# Shaping a minibinder for an ABC system middle component

A binder for this site has to cover greasy side chains while accommodating the polar groups scattered among them. The target is the middle component of a three component ABC system from Prevotellaceae, and its mostly helical surface mixes leucine, isoleucine, valine and tyrosine with serine, asparagine and aspartate. Burying hydrocarbon is generally favorable, but taking water away from a polar group has a cost unless a new partner replaces it.

Target sequence: MKISGYYIYNNVAITAFAIMSMLSVSPRIPLSKVALLMPILLDDNITQKMTYQNYNSFDSVVTQNQVYLSNFNDRYIDLLSQVVNGISILLDLNLVSLYGEFVIAENAASYESILSKCDSKRFVCIQTAASKLLKLVKDADIAYDYHKLNIEL

Starting binder, 73 residues: MKKNKMFMDKETFKKALKYFKKLKKELDDNDYTEDEKDEAFEEIMKEVAEEEGSRQIAIFVFLLFEIYKALKQ

The two are predicted to dock like this:
């Protein structure tokens, strides 16, 4: 079976957009939470499904989408380099700051304008998935959720 | 377009992993308190700043450290 959908072709601009989508909902997010959710937000199959159905828990998102998440461990470190590049772009644009373990939204007034201009199906699905995922994942549960995704360094 | 100039290059990627693996080995080999883990991290970040001066390396090592801490809870 092929590796999960579009990971091979994901680009830094989409990663920066995913980070902004999360920050538009929650202006201060732990770095570890950004890294937890990014594999899901960059998978077009998962984000499309999340647009059209609701999930009751993060466990159900993972379980019902396991086919798209299998074997991503081999590429997780490479994915993290895209997260770093996305953060770097947003720092250069003065749209985020890093403080302690958190990514923090800066110039939040600009977010609505920027995000609304990216209105393709993929970008809309990412925004919707980010909103739903942030409601499902509490900061206290991040360690459990990492183990659920079977992430290893 | 912007994509090519924004990707972390292969050398930078390898350097960041090298610093993190050094940190990870120290943390795995010792039963550190949370403060001691933070101290070990700060020593690695000082080393990165002195030897590389690369914002991308610094952010990557930091990101990997935060994931490491989450996994060890």
């Amino acid at each position: 079976m092929k590796i999960s959908g579009y990971y091979i072709y994901n680009n830094v601009a989409i990663t920066a957009f995913a980070i902004m989508s999360m920050l538009s909902v929650s202006p201060r997010i732990p770095l570890s939470k950004v890294a937890l959710l990014m594999p899901i937000l960059l998978d077009d199959n998962i984000t499309q499904k999340m647009t059209y159905q609701n999930y009751n828990s993060f466990d159900s998102v993972v379980t019902q989408n396991q086919v798209y998440l299998s074997n991503f461990n081999d590429r997780y470190i490479d994915l993290l380099s895209q997260v770093v590049n996305g953060i770097s772009i947003l720092l250069d644009l003065n749209l985020v700051s890093l403080y302690g373990e958190f990514v923090i939204a800066e110039n939040a007034a600009s977010y609505e304008s920027i995000l609304s201009k990216c209105d393709s199906k993929r970008f809309v699905c990412i925004q919707t998935a980010a909103s739903k995922l942030l409601k499902l994942v509490k900061d206290a549960d991040i360690a459990y959720d990492y183990h659920k995704l079977n992430i290893e360094l | 377009m912007k994509k090519n100039k924004m990707f972390m290059d292969k050398e930078t990627f390898k350097k960041a992993l090298k610093y993190f693996k050094k940190l990870k080995k120290e943390l795995d080999d010792n039963d550190y308190t949370e403060d001691e883990k933070d101290e070990a991290f700060e020593e690695i970040m000082k080393e990165v700043a002195e030897e590389e001066g690369s914002r991308q390396i610094a952010i990557f090592v930091f990101l990997l450290f935060e994931i490491y801490k989450a996994l060890k809870q």

The binder lays its third helix across the site, with further contacts from its first helix and the loop before it. Each mutant is made from the running best, initially the starting design, and compared with it. All structures and binding effects here are computed, and none is measured.

1. Tyr68Asn changes a residue in the binder's third helix that only grazes the target's Leu153. The predicted effect is a looser hold on the target, so tyrosine stays. The mutant has no reliable pose, and so faint a contact hardly explains the loss. Asparagine is a poor helix former, which may unsettle this part of the binder.

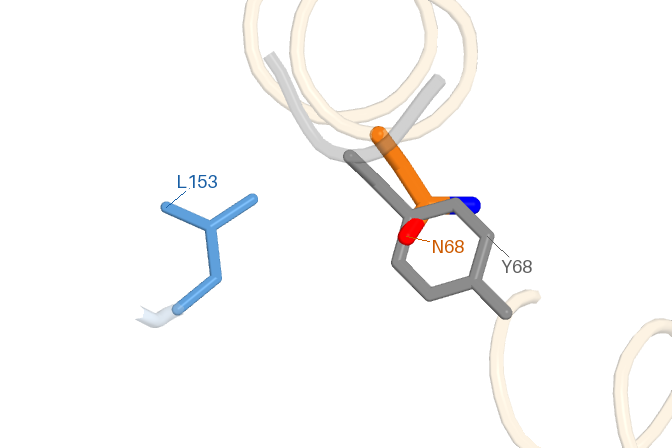
Tyr68Asn beside target Leu153, with the old side chain in gray, the new one in orange and the target's residues in blue. Throughout, dashed lines are the polar contacts of just the one model drawn; the description keeps to bonds found in a majority of the models.

2. Leu17Asp and Phe20Ala come together in the binder's first helix, where Leu17 rests on target Ile77 and Phe20 on target Leu153. Following these mutations, the target is expected to be bound worse than by the running best, and both are dropped. The new contacts cannot be placed with confidence. A charge beside a hydrophobic partner could be costly, as could the loss of a large ring, but the pairing leaves their shares unknown.

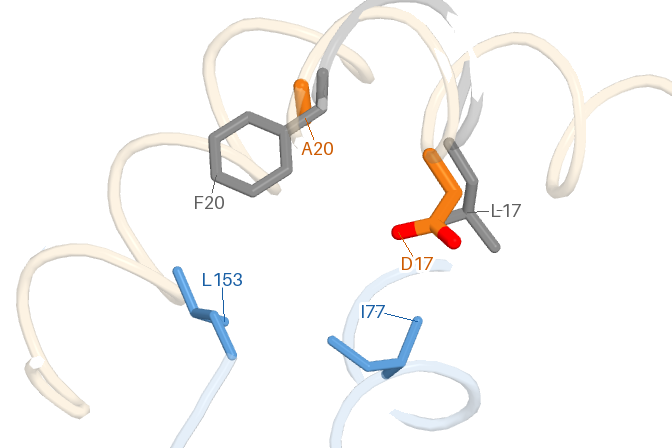
Leu17Asp and Phe20Ala laid onto the earlier design's pose, with target Ile77 and Leu153.

3. Phe20Leu, on its own, trades the ring that meets target Leu153 for a smaller hydrophobic side chain. Predicted binding suffers, and Phe20 remains. No trustworthy pose emerges, but greasiness alone appears insufficient here. The ring's size or shape may be needed to reach Leu153 or to support the binder's own fold.

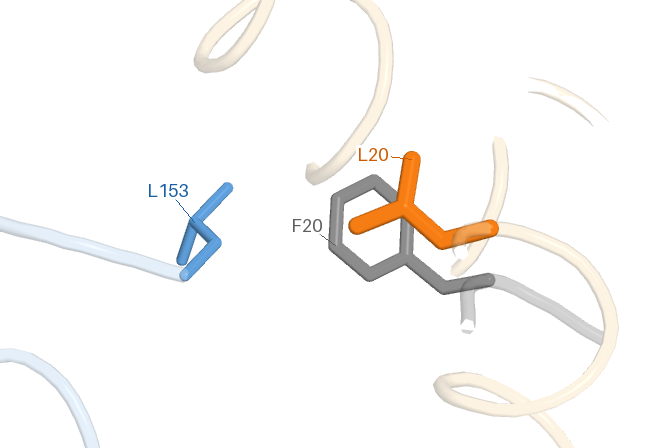
Phe20Leu next to target Leu153.

4. Phe62Asn puts a small amide in the third helix, replacing a ring that lies against target Leu31 and Gly100. The prediction flags an affinity loss, and the mutant is set aside. Its bound arrangement is uncertain. The side chain of Leu31 offers an amide no hydrogen bond, so the likely cost is lost hydrophobic cover.

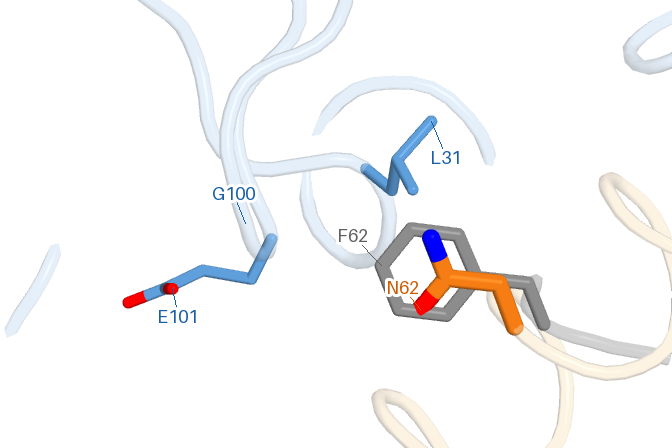
Phe62Asn with target Leu31, Gly100 and Glu101.

5. Phe60Tyr adds a hydroxyl to the binder ring that sits on target Leu80 and Val84. The computed verdict is steady binding, so the running best is unchanged. Tyrosine keeps those contacts, meets target Ser81 and forms a hydrogen bond to the backbone of target Ile77. That bond may only repay the cost of taking the hydroxyl out of water.

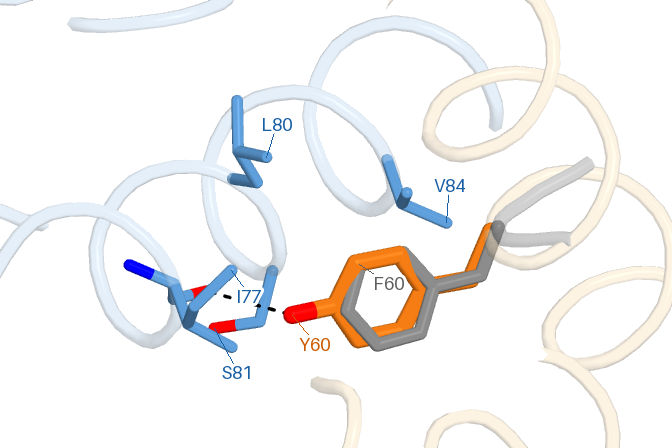
Phe60Tyr among target Ile77, Leu80, Ser81 and Val84.

6. Lys3Leu changes a binder loop residue with no lasting target contact, while Phe60Ile replaces the ring on target Leu80 and Val84. Per the model, binding moves downward, and neither mutation is kept. There is no dependable pose to inspect. Isoleucine branches close to the backbone and may fit poorly at position 60, though a contribution from Lys3Leu cannot be excluded.

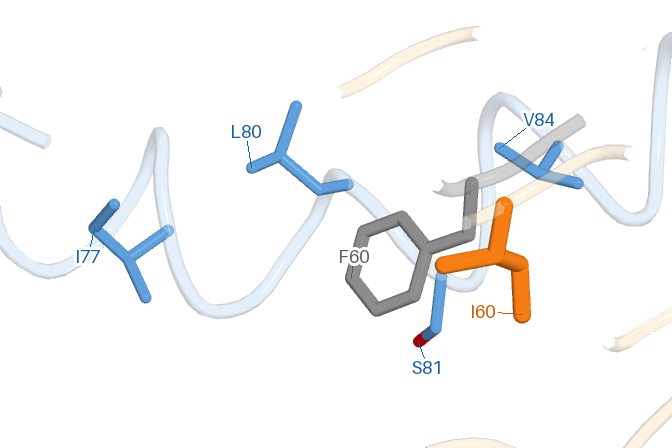
Phe60Ile with target Ile77, Leu80, Ser81 and Val84.

7. Leu63Ile and Leu71Pro both alter the third helix. Binder Leu63 nestles against target Leu31, Leu80 and Val83, while Leu71 touches target Tyr146 and Leu153 and makes a backbone hydrogen bond to His147. The modelled hold is looser, so both leucines stay. The pose is unresolved, but proline is a natural suspect, since it lacks the backbone hydrogen that helps hold a helix together. This pair alone cannot assign the blame.

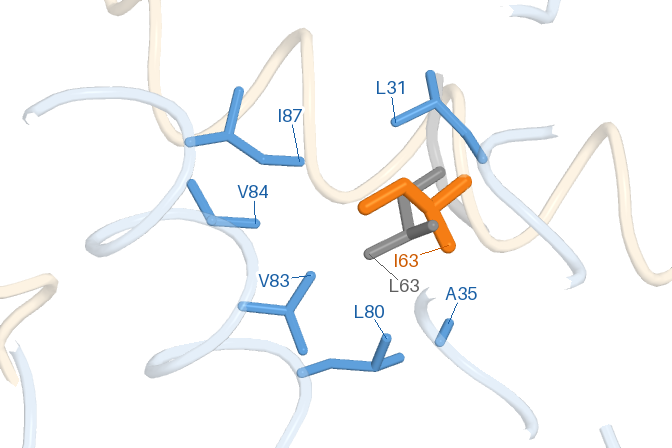
Leu63Ile amid target Leu31, Ala35, Leu80, Val83, Val84 and Ile87.

8. Gln56Leu replaces a third-helix amide that hydrogen bonds to target Asn85 with a hydrocarbon side chain. The target is predicted to be bound far better, and this mutant becomes the running best. Leu56 itself only brushes target Val84, Asn85 and Ser88. Nearby, binder Phe7 and Met8 settle against Asn85, and Met8 also meets Ser81, while binder Met6 leaves target Ile89 and binder Ile59 leaves target Leu98. The gain may come from a better seated loop and leucine's liking for helices, more than from direct contact.

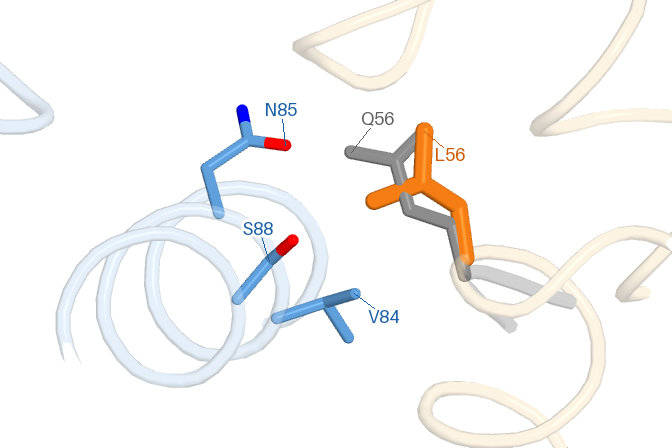
Gln56Leu near target Val84, Asn85 and Ser88.

9. Phe60Met and Phe62Leu exchange two binder rings for nonaromatic hydrophobic side chains. In the running best, Phe60 covers target Leu80 and Val84, and Phe62 touches target Leu31. Predicted binding improves greatly, and both mutations are carried forward. Met60 keeps the old partners and adds Ser81, and Leu62 stays on Leu31. Binder Ile59 regains target Leu98, although binder Phe13 and Leu17 lose Ser81 and Ile77, respectively. Slimmer side chains may let the helix seat more comfortably, but neither mutation can be credited alone.

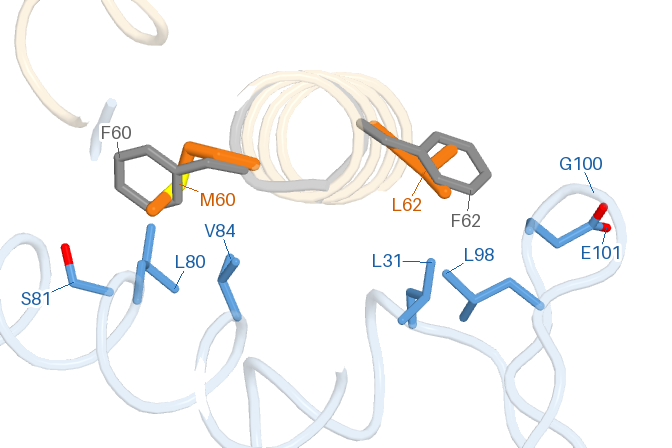
Phe60Met and Phe62Leu with target residues including Leu31, Leu80, Ser81, Val84 and Leu98.

10. Phe13Gln puts a polar side chain in the first helix, where the ring leans on target Ile77. The calculation points to an affinity gain, making this the new running best. Gln13 still touches Ile77 and now hydrogen bonds to target Asp78 and Ser81. Binder Lys10 gains a salt bridge to Asp78 and binder Leu17 returns to Ile77, while Met60 loses its contact with Ser81. Glutamine probably suits this mixed patch because its carbon stem can pack while its amide satisfies polar neighbors.

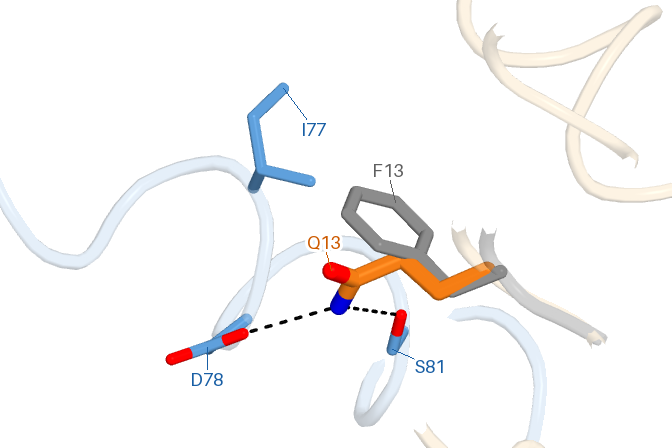
Phe13Gln beside target Ile77, Asp78 and Ser81.

11. Glu42Gln removes a second-helix charge with no persistent target contact, and Leu63Ile reshapes the side chain on target Leu31, Leu80 and Val83. The verdict on predicted binding is about the same, and neither is adopted. Ile63 retains only Leu31, and binder Leu71 loses its backbone hydrogen bond to target His147. Binder Leu64 picks up Leu80, which may compensate. This tolerance adds to the suspicion that proline caused the loss in mutant 7.

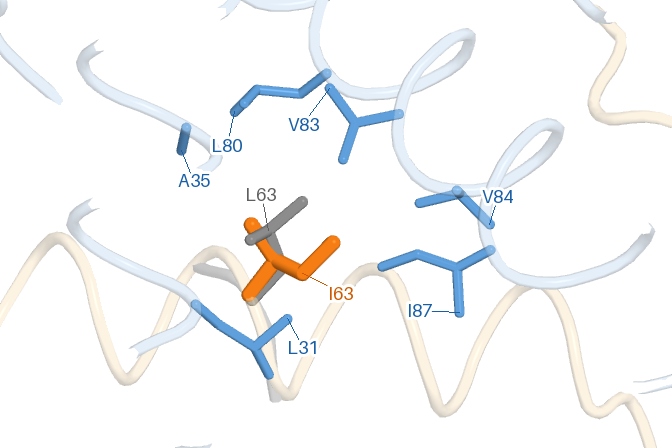
Leu63Ile with target residues including Leu31, Leu80 and Val83.

12. Ile59Leu moves the branch point of a third-helix side chain that contacts target Val84, Ile87 and Leu98. Modelled binding moves neither up nor down, so Ile59 stays. Leucine keeps Val84 and Ile87 and trades Leu98 for Ser88 and Leu91, while the bond from binder Leu71 to target His147 is lost. This hydrophobic patch seems broad enough to accept either shape.

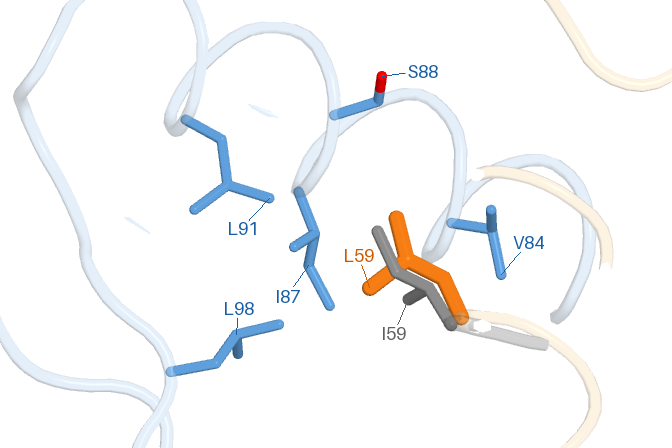
Ile59Leu among target Val84, Ile87, Ser88, Leu91 and Leu98.

13. Ile67Arg and Tyr68Arg place neighboring positive charges in the third helix. Binder Ile67 is surrounded by target Ala35, Tyr76, Leu80, Tyr146 and Leu153, whereas Tyr68 only skims Leu153. The predicted hold is far looser, and the pair is rejected. Arg67 hydrogen bonds to target Tyr76 and the backbone of Glu152 but gives up Ala35 and Leu80, and Arg68 lies against Leu153. Among other shifts, the salt bridge from binder Lys10 to target Asp78 disappears. Charge in a hydrophobic pocket is the likeliest problem, though the two mutations are not tested separately.

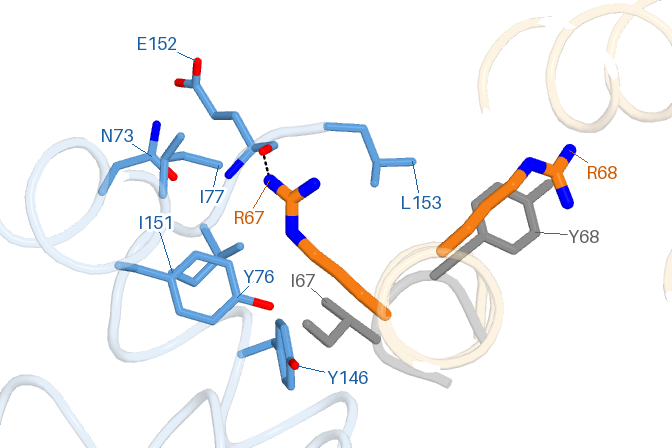
Ile67Arg and Tyr68Arg with target residues including Tyr76, Tyr146, Glu152 and Leu153.

14. Leu71Ile changes the end of the third helix, where leucine meets target Tyr146 and Leu153 and bonds through its backbone to His147. The target is expected to be bound about as well as by the running best, which stays in place. Isoleucine preserves the Tyr146 contact and the hydrogen bond, and swaps Leu153 for Ile151. One hydrophobic partner apparently serves as well as the other.

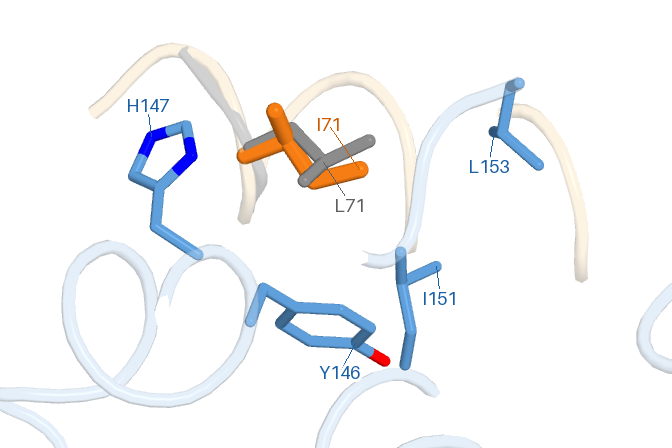
Leu71Ile beside target Tyr146, His147, Ile151 and Leu153.

15. Met8Asn puts a shorter, polar residue in the binder's opening loop. Methionine lies across target Ser81, Val84 and Asn85, and its backbone hydrogen bonds to Asn85. Computed binding suffers, so Met8 is retained. Asn8 makes no lasting target contact, and binder Phe7 loses target Ile89, although binder Met6 moves onto Asn85. The methionine side chain probably anchors the loop and holds its backbone where the hydrogen bond can form.

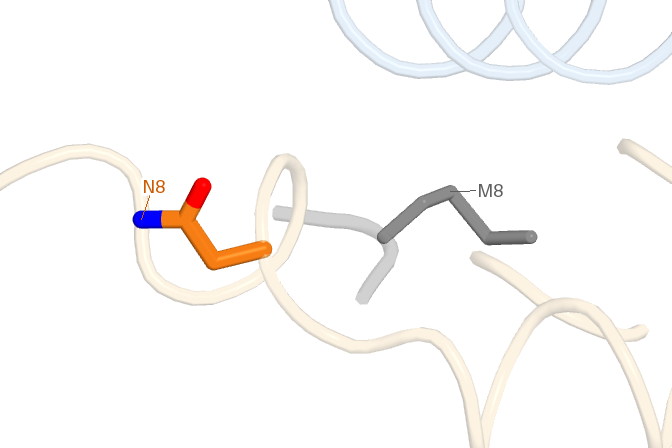
Met8Asn with the old binder laid onto the new pose and no target residue close enough to draw.

16. Leu63Ile is now paired with Ala70Val. Binder Leu63 contacts target Leu31, Leu80 and Val83, and Ala70 sits against target Ile142 and Tyr146. The prediction suggests no real change in affinity, and neither mutation is kept. Val70 adds target Ala143, while Ile63 again keeps only Leu31 and binder Leu64 takes up Leu80. Binder Glu66 slips off Leu31, and Leu71 loses its bond to target His147. Small gains and losses may cancel.

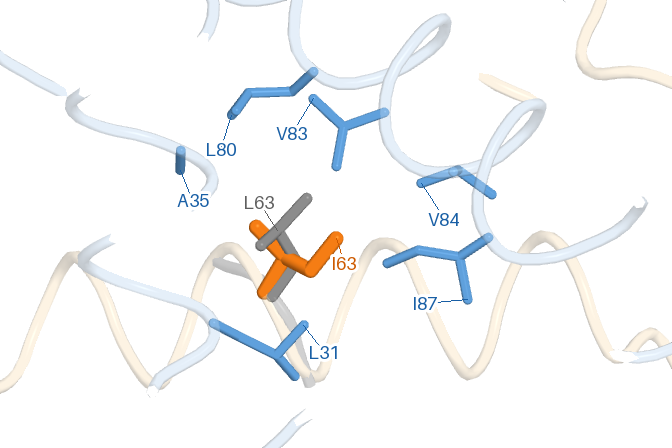
Leu63Ile surrounded by target Leu31, Ala35, Leu80, Val83, Val84 and Ile87.

17. Leu17Ile swaps isomers at the first-helix position that rests on target Ile77. The modelled verdict is steady binding, and leucine stays. Isoleucine touches the same target residue, with no contact changes elsewhere. The spot seems to accept hydrophobic cover with either branching pattern.

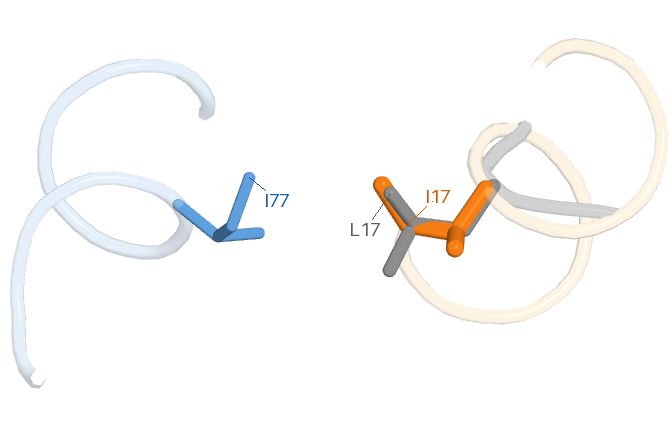
Leu17Ile next to target Ile77.

18. Leu71Ser puts a small polar residue in place of the binder leucine that touches target Tyr146 and Leu153 and bonds to His147. Per the model, binding stays about level, and the running best stands. Serine keeps only Tyr146, and binder Glu66 loses target Leu31. The contacts at position 71 evidently contribute little, perhaps because the end of the helix is mobile and partly exposed.

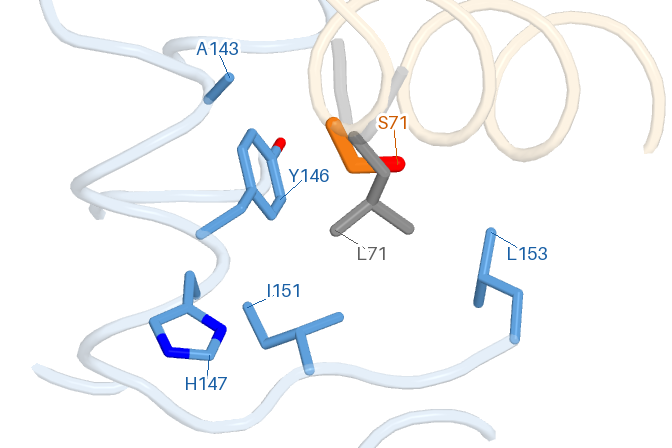
Leu71Ser with target Ala143, Tyr146, His147, Ile151 and Leu153.

19. Glu26Ile replaces a charged first-helix residue that has no regular contact with the target. The predicted hold is neither tighter nor looser, so glutamate remains. Isoleucine finds no steady partner on the target either, which probably explains why so large a chemical change matters so little.

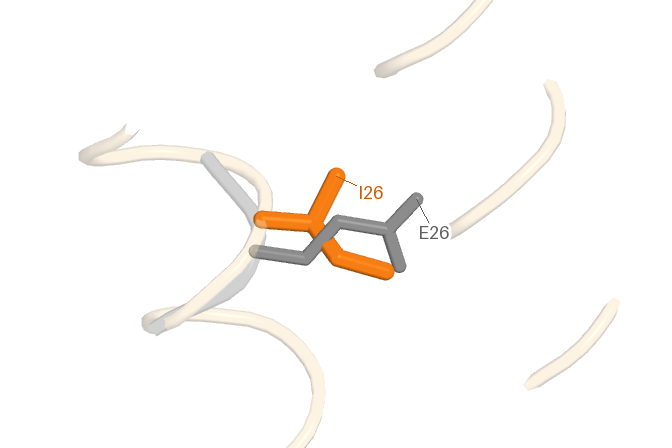
Glu26Ile, with no target residue near enough to be drawn.

The best design overall is mutant 10, which carries Phe13Gln, Gln56Leu, Phe60Met and Phe62Leu. It is predicted to bind far better than the starting design, and its interface is modelled with confidence.

Final binder: MKKNKMFMDKETQKKALKYFKKLKKELDDNDYTEDEKDEAFEEIMKEVAEEEGSRLIAIMVLLLFEIYKALKQ

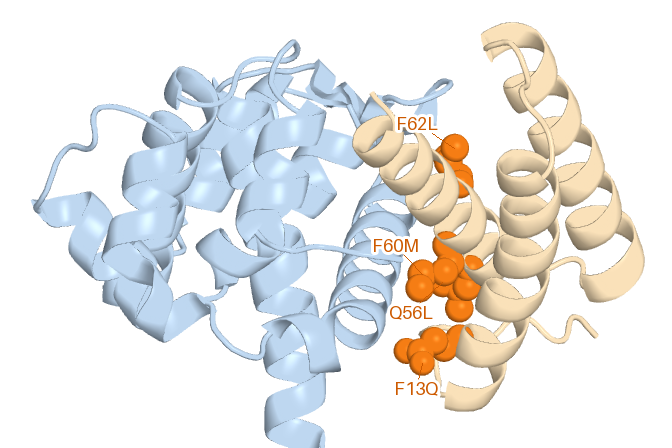
The whole final complex, with the target in pale blue, the binder in pale orange and the side chains that differ from the start as orange spheres.

Against this target, the predictions favor a hydrophobic face on the binder's third helix. Ile59, Met60, Leu62, Leu63 and Ile67 together cover the target surface around Leu31, Leu80, Val84 and Tyr146. Methionine at 60 and leucine at 62 are favored as a pair over two phenylalanines, and leucine at 56 is strongly preferred to glutamine despite the lost hydrogen bond. Around that face, the predictions support keeping the binder's Met8 as a loop anchor and its aromatic rings at 20 and 68.

Polar side chains are favored where the target offers partners, as with binder Gln13 beside target Asp78 and Ser81. The final model also pairs binder Lys10 with target Asp78 and binder Arg55 with target Asp92, though neither binder position is varied. Similar hydrophobic residues appear interchangeable at binder positions 17, 59 and 63, and position 71 accepts even serine.

The predictions argue against asparagine at binder positions 8, 62 and 68, and against shrinking Phe20. With less certainty, because the evidence comes from paired mutations, they also discourage charge at 17 or 67, isoleucine at 60 and proline at 71. An added hydrogen bond does not guarantee better predicted binding, and it looks most useful where the target is already polar and the surrounding hydrophobic packing is preserved.